# Helix Against Helix: Building a Minibinder for a Stress-Response A/B Barrel Protein

The target is the stress-response A/B barrel domain-containing protein from Mesangiospermae, possibly one domain of a longer chain.

Target sequence: MEEAKGLVKHVLLAKFKDSTPPDQIEELIKGYANLVNLVPPMKAFHWGKDVSIENMHQGFTHVFESTFESVEGIAEYVSHPAHVEFANLFLPHLEKVIVFDYKPITVHL

The binder is a three-helix minibinder of 70 residues.

Starting design: SQEEEERRIWRKIMTAIAEIRKRGDLEAAREALEIFEDLFRKIAGKYSPVFNMFYERGLSVLRQIIRKLQ

Computed backbone of the complex, before any changes:
Amino acid sequence: MEEAKGLVKHVLLAKFKDSTPPDQIEELIKGYANLVNLVPPMKAFHWGKDVSIENMHQGFTHVFESTFESVEGIAEYVSHPAHVEFANLFLPHLEKVIVFDYKPITVHL
Amino acid sequence: SQEEEERRIWRKIMTAIAEIRKRGDLEAAREALEIFEDLFRKIAGKYSPVFNMFYERGLSVLRQIIRKLQ
Repeated sequence: MEEAKGLVKHVLLAKFKDSTPPDQIEELIKGYANLVNLVPPMKAFHWGKDVSIENMHQGFTHVFESTFESVEGIAEYVSHPAHVEFANLFLPHLEKVIVFDYKPITVHL
Repeated sequence: SQEEEERRIWRKIMTAIAEIRKRGDLEAAREALEIFEDLFRKIAGKYSPVFNMFYERGLSVLRQIIRKLQ
């Protein structure tokens, strides 16, 4: 098994409050994506809605995946002024959240 | 409101952490960790679960800074 050098995935699963309209969710997601332009350690961003049919999503509806070069890059991101400002806008709309950071390991079979 | 108070606390803590990291001040980092951990023990359970998680995330960042500077 091989760990990918200089790659850490920051995965955020969220459920938005019922009071947050779809248009506002869209604006929040655009703001999240724009952090790639404002926060140097953040190299990439992808998101999606749950499409599972197994009914095991535990109520989470959205996934947000960001790419960093290191755990130190994530630490810089978390305290970066642009992220702090965005988080202040984003947090009030979350009913619940899970964050998972991992270093991808490629399995060669 | 509780949400406004949560945002103020979060912003204040994360701003302090950012300044500590910029300066590389180990003693300030250790002092801040003690203060913020003590504050969290006093306020845990008063605010939303999401706020508690983000607070703990901030503490983890500060611990990582201390490890790097030691």

Every structure and every outcome described here was computed, not measured at the bench.

## Positions 7, 54 and 64, near N88, L91 and A75

The first candidate carried two changes to the starting design, R7A in helix 1 and Q64F in helix 3. By the model, it was more likely to bind than the starting design, and both changes were carried forward. Q64 had made only slight contact with the target's E72 and A75, whereas F64 packed against V71, E72 and A75. A larger, nonpolar side chain plausibly suits the V71 and A75 surface. A7 still packed on the target's N88, as R7 had. Elsewhere, the binder's R21 exchanged hydrogen bonds for a salt bridge with E76, and R57 lost one to H10. Because the changes came together, their separate effects are unknown.

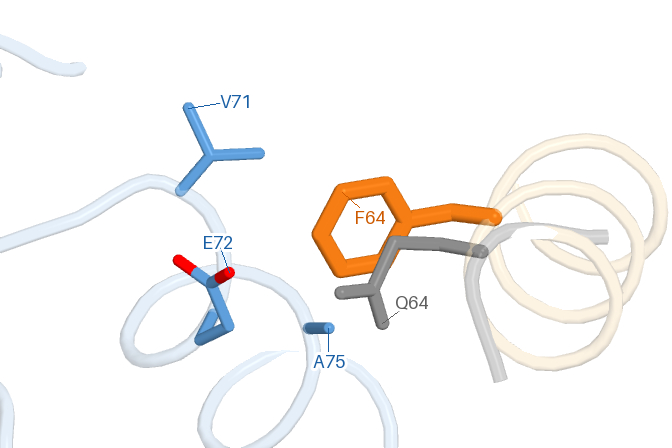
Close-up of Q64F, with the old side chain in gray, the new one in orange and the target's V71, E72 and A75 in blue. Throughout, dashed lines are the polar contacts of just the one model drawn; a bond that most other predictions lack is treated as absent in the text.

The next candidate made one change to this new reference: F54E, in helix 3. The model rated it about as likely to bind, so the reference kept F54. Both side chains packed on the target's L91. Glutamate is charged, but the carbon part of its side chain can still lie against a nonpolar neighbor, which may be why the swap was tolerated. Contacts from A7 to N88, R11 to V84 and R21 to E76 disappeared, with no visible cost in the prediction.

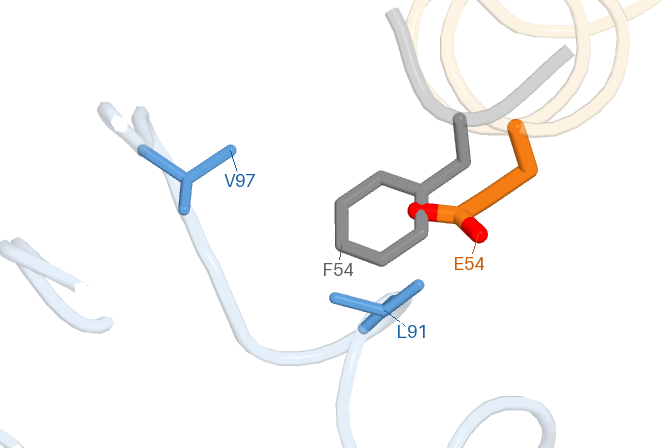
Close-up of F54E beside the target's L91 and V97.

## Position 57, facing V78 and H83

In another candidate, R57Y replaced a helix 3 arginine with tyrosine. It came out less likely to bind in the prediction, and the reference retained R57. That arginine had packed on the target's V78 and hydrogen-bonded to H83. With Y57, the model could not settle on a reliable placement of the binder, so there are no dependable new contacts from which to explain the result.

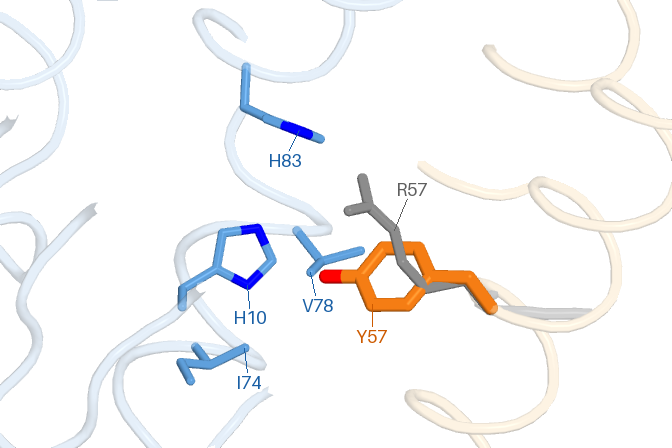
Close-up of R57Y, laid onto the earlier design's pose, with the target's H10, I74, V78 and H83.

R57W then put a different aromatic residue at the same position. Predicted binding was essentially unchanged, and R57 stayed in the reference. W57 packed on the target's H10, V78 and H83, a broader set of neighbors than arginine had reached, although the hydrogen bond to H83 was gone. The large aromatic surface may have made up for that loss. Why tyrosine did not do the same is not clear from the contacts.

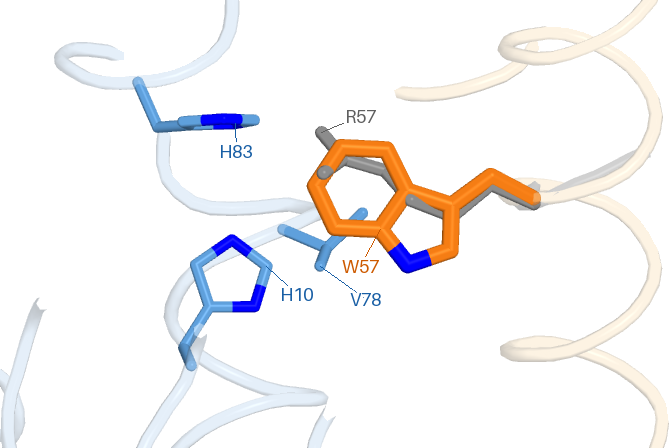
Close-up of R57W with the target's H10, V78 and H83.

## Position 11, beside V84 and E85

A double candidate combined R11D and A18S, both in helix 1. The model judged it less likely to bind than the reference, and neither change was kept. R11 had packed on the target's V84 and E85 while forming a salt bridge with E85. D11 only grazed V84 and N88. S18 packed on S79 just as A18 had. The shorter side chain at position 11 lost both the packing and the salt bridge, a likely contributor, though this pair alone cannot assign the blame.

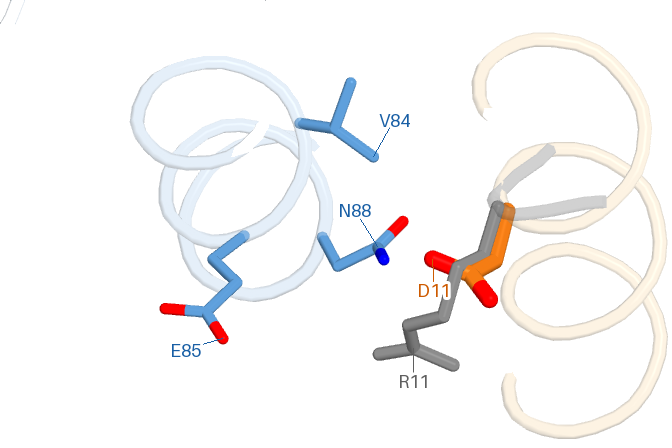
Close-up of R11D with the target's V84, E85 and N88.

R11N tested position 11 without a second change. This candidate, too, was predicted less likely to bind, so R11 remained. The neutral asparagine made only light contact with V84 and N88, and the salt bridge to E85 was lost. Here the drop belongs to position 11 alone, and the missing packing and charge pairing offer a reasonable explanation.

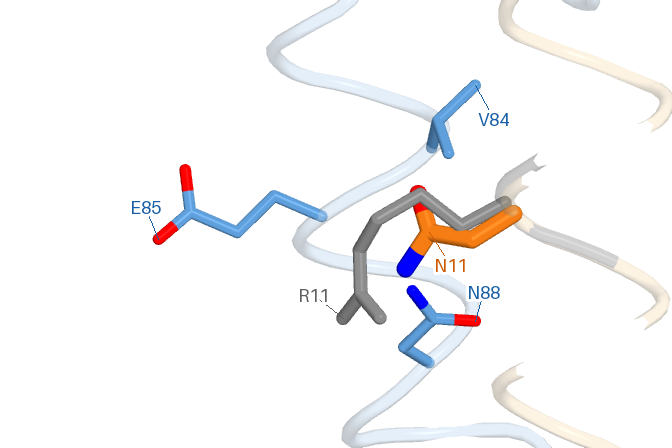
Close-up of R11N with the target's V84, E85 and N88.

## Positions 18 and 21, around S79 and E76

The next candidate joined A18Y in helix 1 with F54E in helix 3. It was more likely to bind, by the model, and became the reference with both changes. A18 had packed only on the target's S79; Y18 covered S79, H80 and P81. E54 packed on L91, as F54 had. Additional packing appeared from the binder's W10 to V84 and from I17 to S79, while A7 lost its packing on N88. Since F54E had earlier made little difference by itself, the larger aromatic at position 18 is the likelier source of the gain, but A18Y was not tested alone.

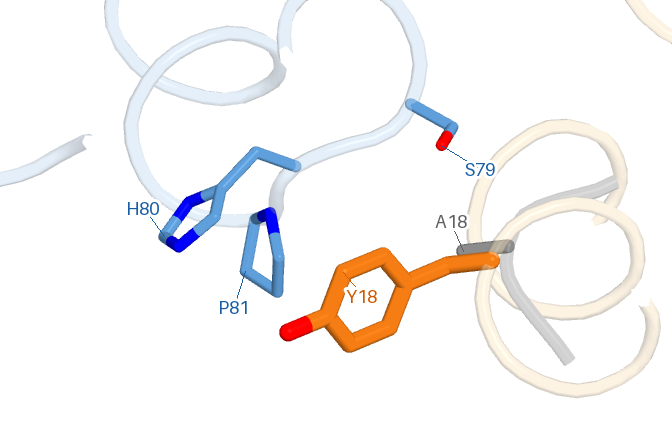
Close-up of A18Y with the target's S79, H80 and P81.

R21N shortened a helix 1 side chain and removed its positive charge. The prediction moved in its favor: this candidate was more likely to bind, and N21 entered the reference. R21 had packed on the target's E76 and formed a salt bridge with it, but N21 barely met A75 and E76. The contacts do not explain the improvement; if anything, they would suggest the opposite. A salt bridge seen in a model is not always worth keeping.

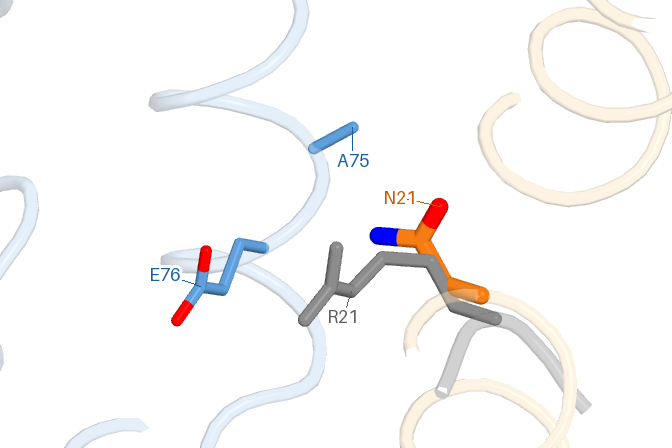
Close-up of R21N with the target's A75 and E76.

## Positions 10, 17, 57 and 61, along V78 and V84

Two leucines came next, I17L in helix 1 and R57L in helix 3. Together they made predicted binding far less likely, and the reference kept I17 and R57. L17 made only faint contact with the target's S79, on which I17 had packed. L57 still packed on V78 but could not maintain arginine's hydrogen bond to H83. The binder's V61 also lost its packing on A75. Loss of the polar interaction at position 57 may have contributed, but the two changes cannot be separated.

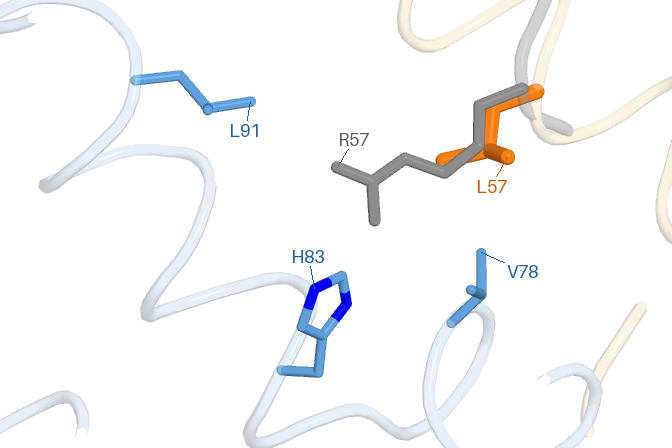
Close-up of R57L with the target's V78, H83 and L91.

W10Y exchanged one helix 1 aromatic for another. The resulting candidate was more likely to bind, according to the model, and Y10 was carried forward. Both residues packed on the target's V84, so the listed contacts do not account for the gain. Tyrosine is smaller than tryptophan and carries a polar hydroxyl group, which may suit this site better.

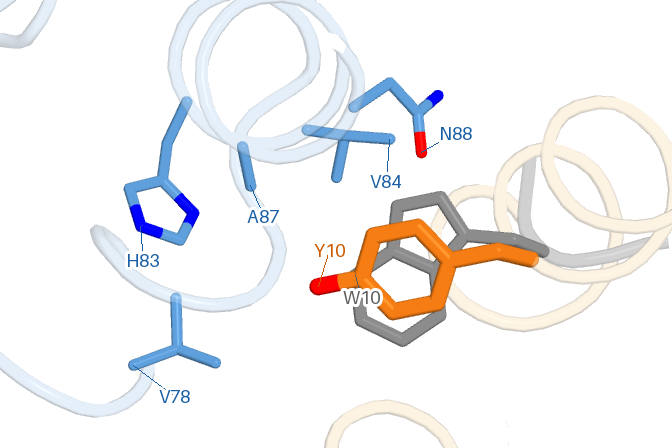
Close-up of W10Y with the target's V78, H83, V84, A87 and N88.

V61M lengthened a nonpolar side chain in helix 3. It left the candidate less likely to bind in the model's view, and V61 was retained. Valine and methionine both packed on the target's A75 and V78, so the difference does not lie in which residues were touched. The longer, more flexible methionine may simply fit less well in the same space.

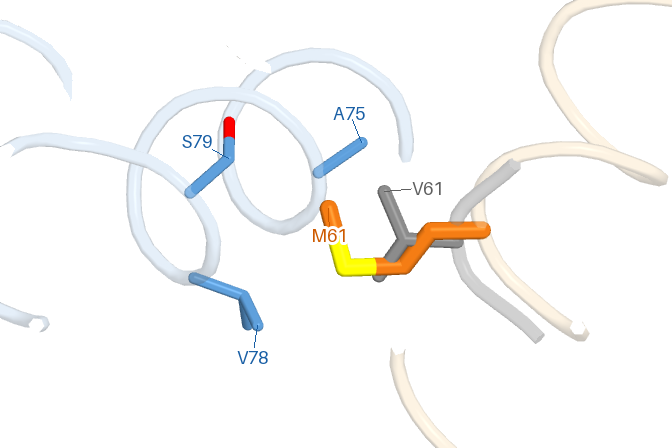
Close-up of V61M with the target's A75, V78 and S79.

## Positions 9, 42 and 51, with little target contact

I9V in helix 1 was paired with K42R in helix 2. Predicted binding stayed about level, and the reference was left as it was. None of the four residues, old or new, had steady contact with the target. Both swaps also preserved the general character of the side chain, nonpolar in one case and positively charged in the other, so a small effect is unsurprising.

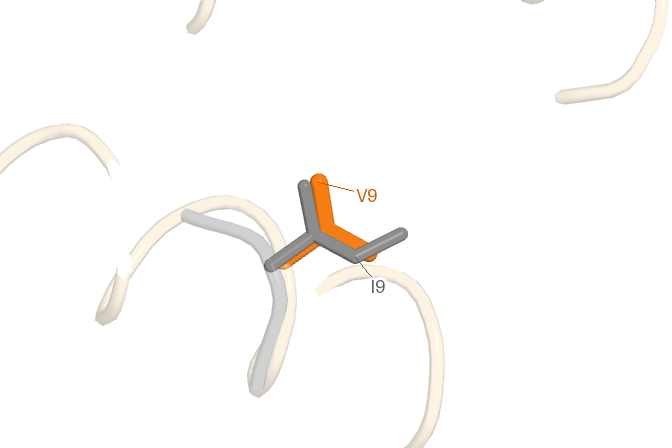
Close-up of I9V, where no target residue is near enough to be drawn.

K42R appeared again, this time with F51M in helix 3. This pair was less likely to bind, by the model, and was not adopted. F51 had no steady contact with the target, while M51 just reached L91. Given that K42R had been part of a neutral pair, suspicion falls on F51M, without proof. The phenylalanine may matter for packing within the binder itself, something target contacts would not reveal.

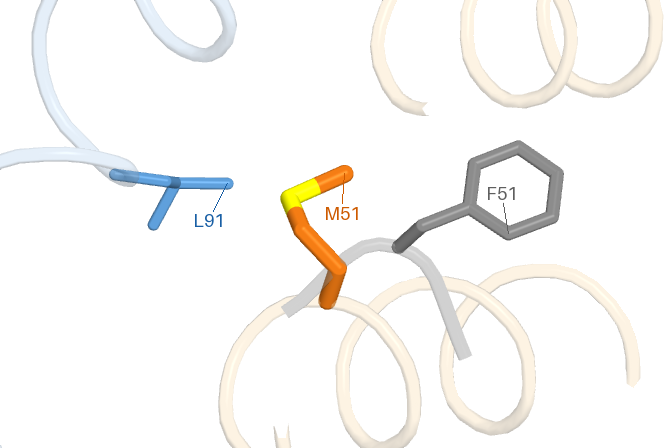
Close-up of F51M with the target's L91.

## Helix 1 and helix 3, from S79 to V97

One candidate introduced Y18N in helix 1 and V50K in helix 3. The model considered it less likely to bind, and both original residues stayed. N18 kept the packing on the target's S79 but lost H80 and P81. K50 still packed on L91 and added P92. The smaller contact made by asparagine is a plausible weakness, though the lysine could also have contributed.

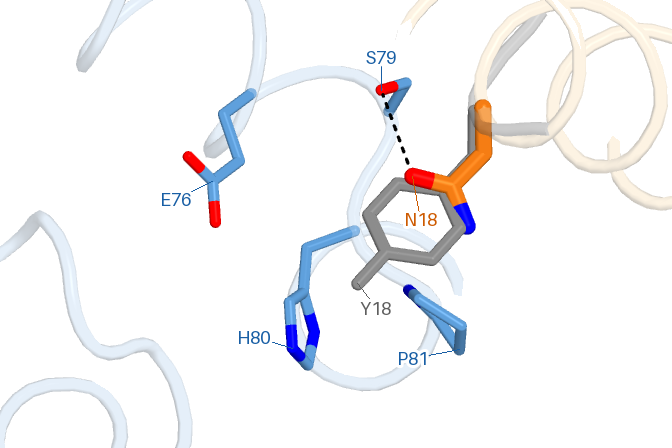
Close-up of Y18N with the target's E76, S79, H80 and P81.

R11E reversed the charge at position 11, and E54Q removed one at position 54. This combination was predicted to bind about as well as the reference, which did not change. E11 could not form R11's salt bridge with the target's E85, but it packed on V84. That packing may have offset the loss. Q54 remained against L91. Elsewhere, R57 gained a hydrogen bond to H83 and I17 lost its packing on S79.

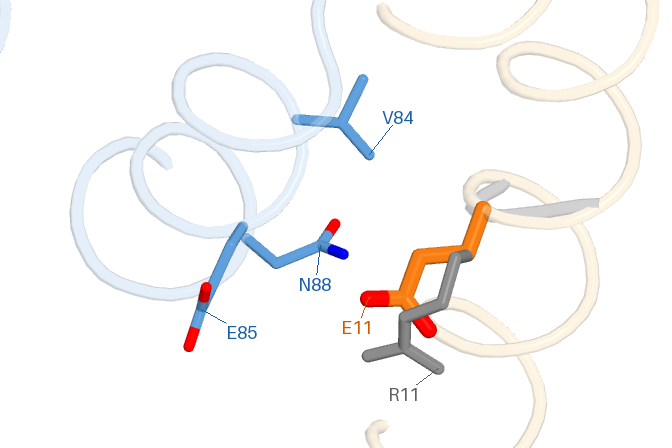
Close-up of R11E with the target's V84, E85 and N88.

A7Q placed a longer, polar side chain in helix 1. The model saw little difference in the likelihood of binding, and A7 was kept. Whereas A7 had only skimmed the target's N88, Q7 packed on it and its side chain hydrogen-bonded to the N88 backbone. At the same time, V50 lost its packing on L91, which may have balanced the new contact.

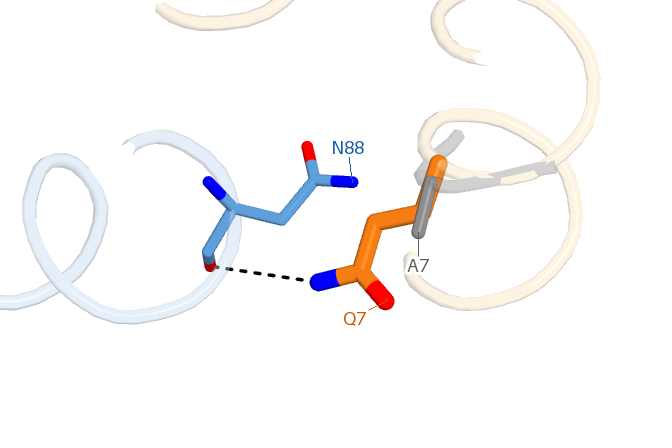
Close-up of A7Q with the target's N88.

V50P and M53K altered two neighboring contact positions in helix 3. Binding became less likely in the prediction, so V50 and M53 remained. V50 had packed on the target's L91 and M53 on V97; neither replacement kept steady contact. Proline tends to disrupt helices, and lysine brings a charge to a nonpolar contact. Either could have done the harm.

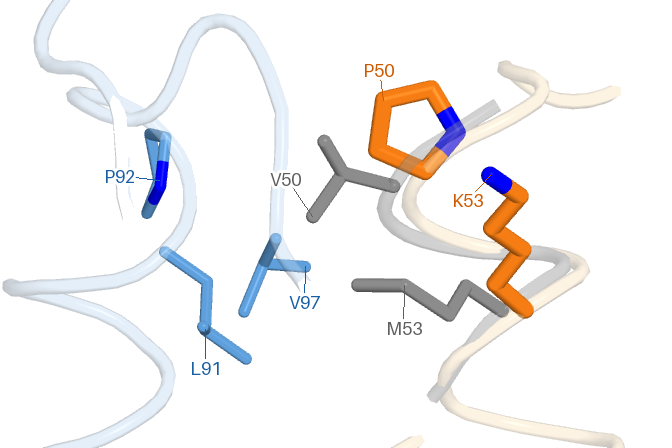
Close-up of M53K and V50P with the target's L91, P92 and V97.

A7S and Y18S put two small polar residues in helix 1. The candidate was far less likely to bind, by the model, and neither serine was kept. S7 touched the target's N88 as lightly as A7 had. S18 packed on S79 alone, without tyrosine's contacts to H80 and P81. The lost aromatic surface is the more visible deficit, but the pair does not isolate it.

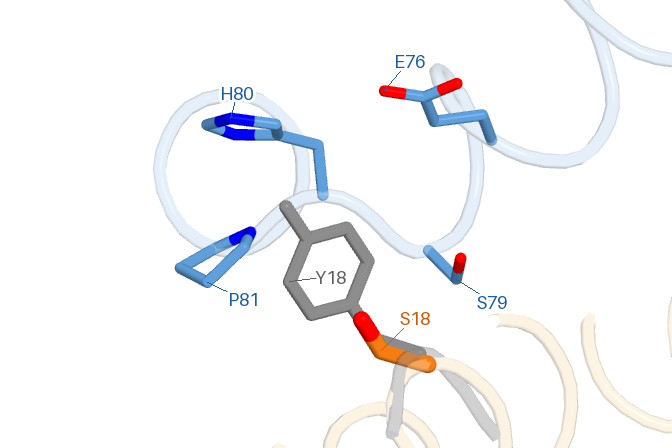
Close-up of Y18S with the target's E76, S79, H80 and P81.

R11Q kept a fairly long side chain at position 11 but removed its charge. It was less likely to bind, the model indicated, and R11 stayed in place. Q11 lost the salt bridge with the target's E85 and made only weak contact with V84 and N88. The binder's Y10 gained packing on N88, evidently not enough to compensate.

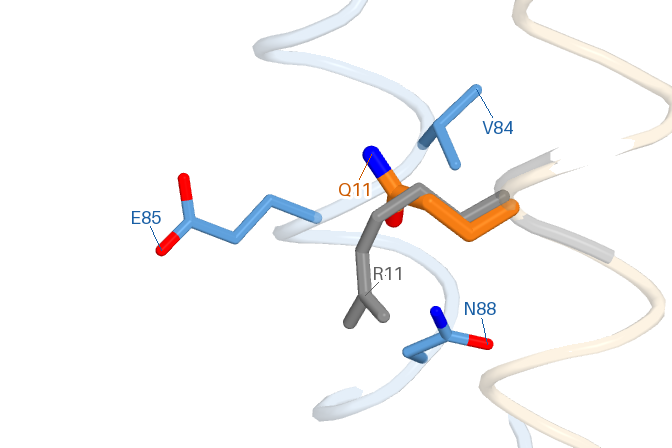
Close-up of R11Q with the target's V84, E85 and N88.

The overall best was therefore the reference established with W10Y. It combined R7A, W10Y, A18Y, R21N, F54E and Q64F, and the model rated it far more likely to bind than the starting design, with a confidently predicted interface.

Final design: SQEEEEARIYRKIMTAIYEINKRGDLEAAREALEIFEDLFRKIAGKYSPVFNMEYERGLSVLRFIIRKLQ

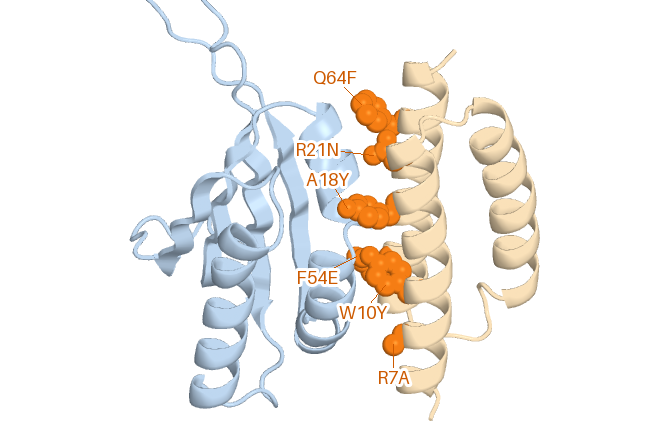
The whole final complex, with the target in pale blue, the binder in pale orange and the side chains that differ from the start as orange spheres.

## What this target wants from a binder

The predictions favor two binder helices, 1 and 3, lying along the target from V71 to V97. In helix 3, they favor compact, nonpolar V61 against A75 and V78, and aromatic F64 against V71, E72 and A75, although F64 was introduced alongside R7A. V50 and M53 supply nonpolar contacts to L91 and V97. Their replacements fared poorly, but only in combined changes.

In helix 1, tyrosine is favored over tryptophan at position 10, near V84. Tyrosine also looks best at position 18, where it spans S79, H80 and P81; smaller residues there accompanied poorer predictions, always with a second change present. Arginine at position 11 pairs with E85. Aspartate, asparagine and glutamine looked worse there, while glutamate held level alongside E54Q, so a positive charge is helpful but not strictly required.

Position 57 favors arginine or tryptophan over tyrosine; leucine was tested only in a poor pair. Positions 7 and 54 are more tolerant: alanine and glutamine were similar at 7, as were phenylalanine and glutamate at 54. At position 21, asparagine was preferred despite losing a salt bridge with E76.

The predictions advise against shrinking Y18, trimming R11 to a short or neutral side chain, or breaking up the nonpolar contacts of helix 3. They also urge caution at F51, which may support the binder from within. A contact count alone is a poor guide: R21N improved the prediction while losing contacts, and V61M worsened it while keeping them.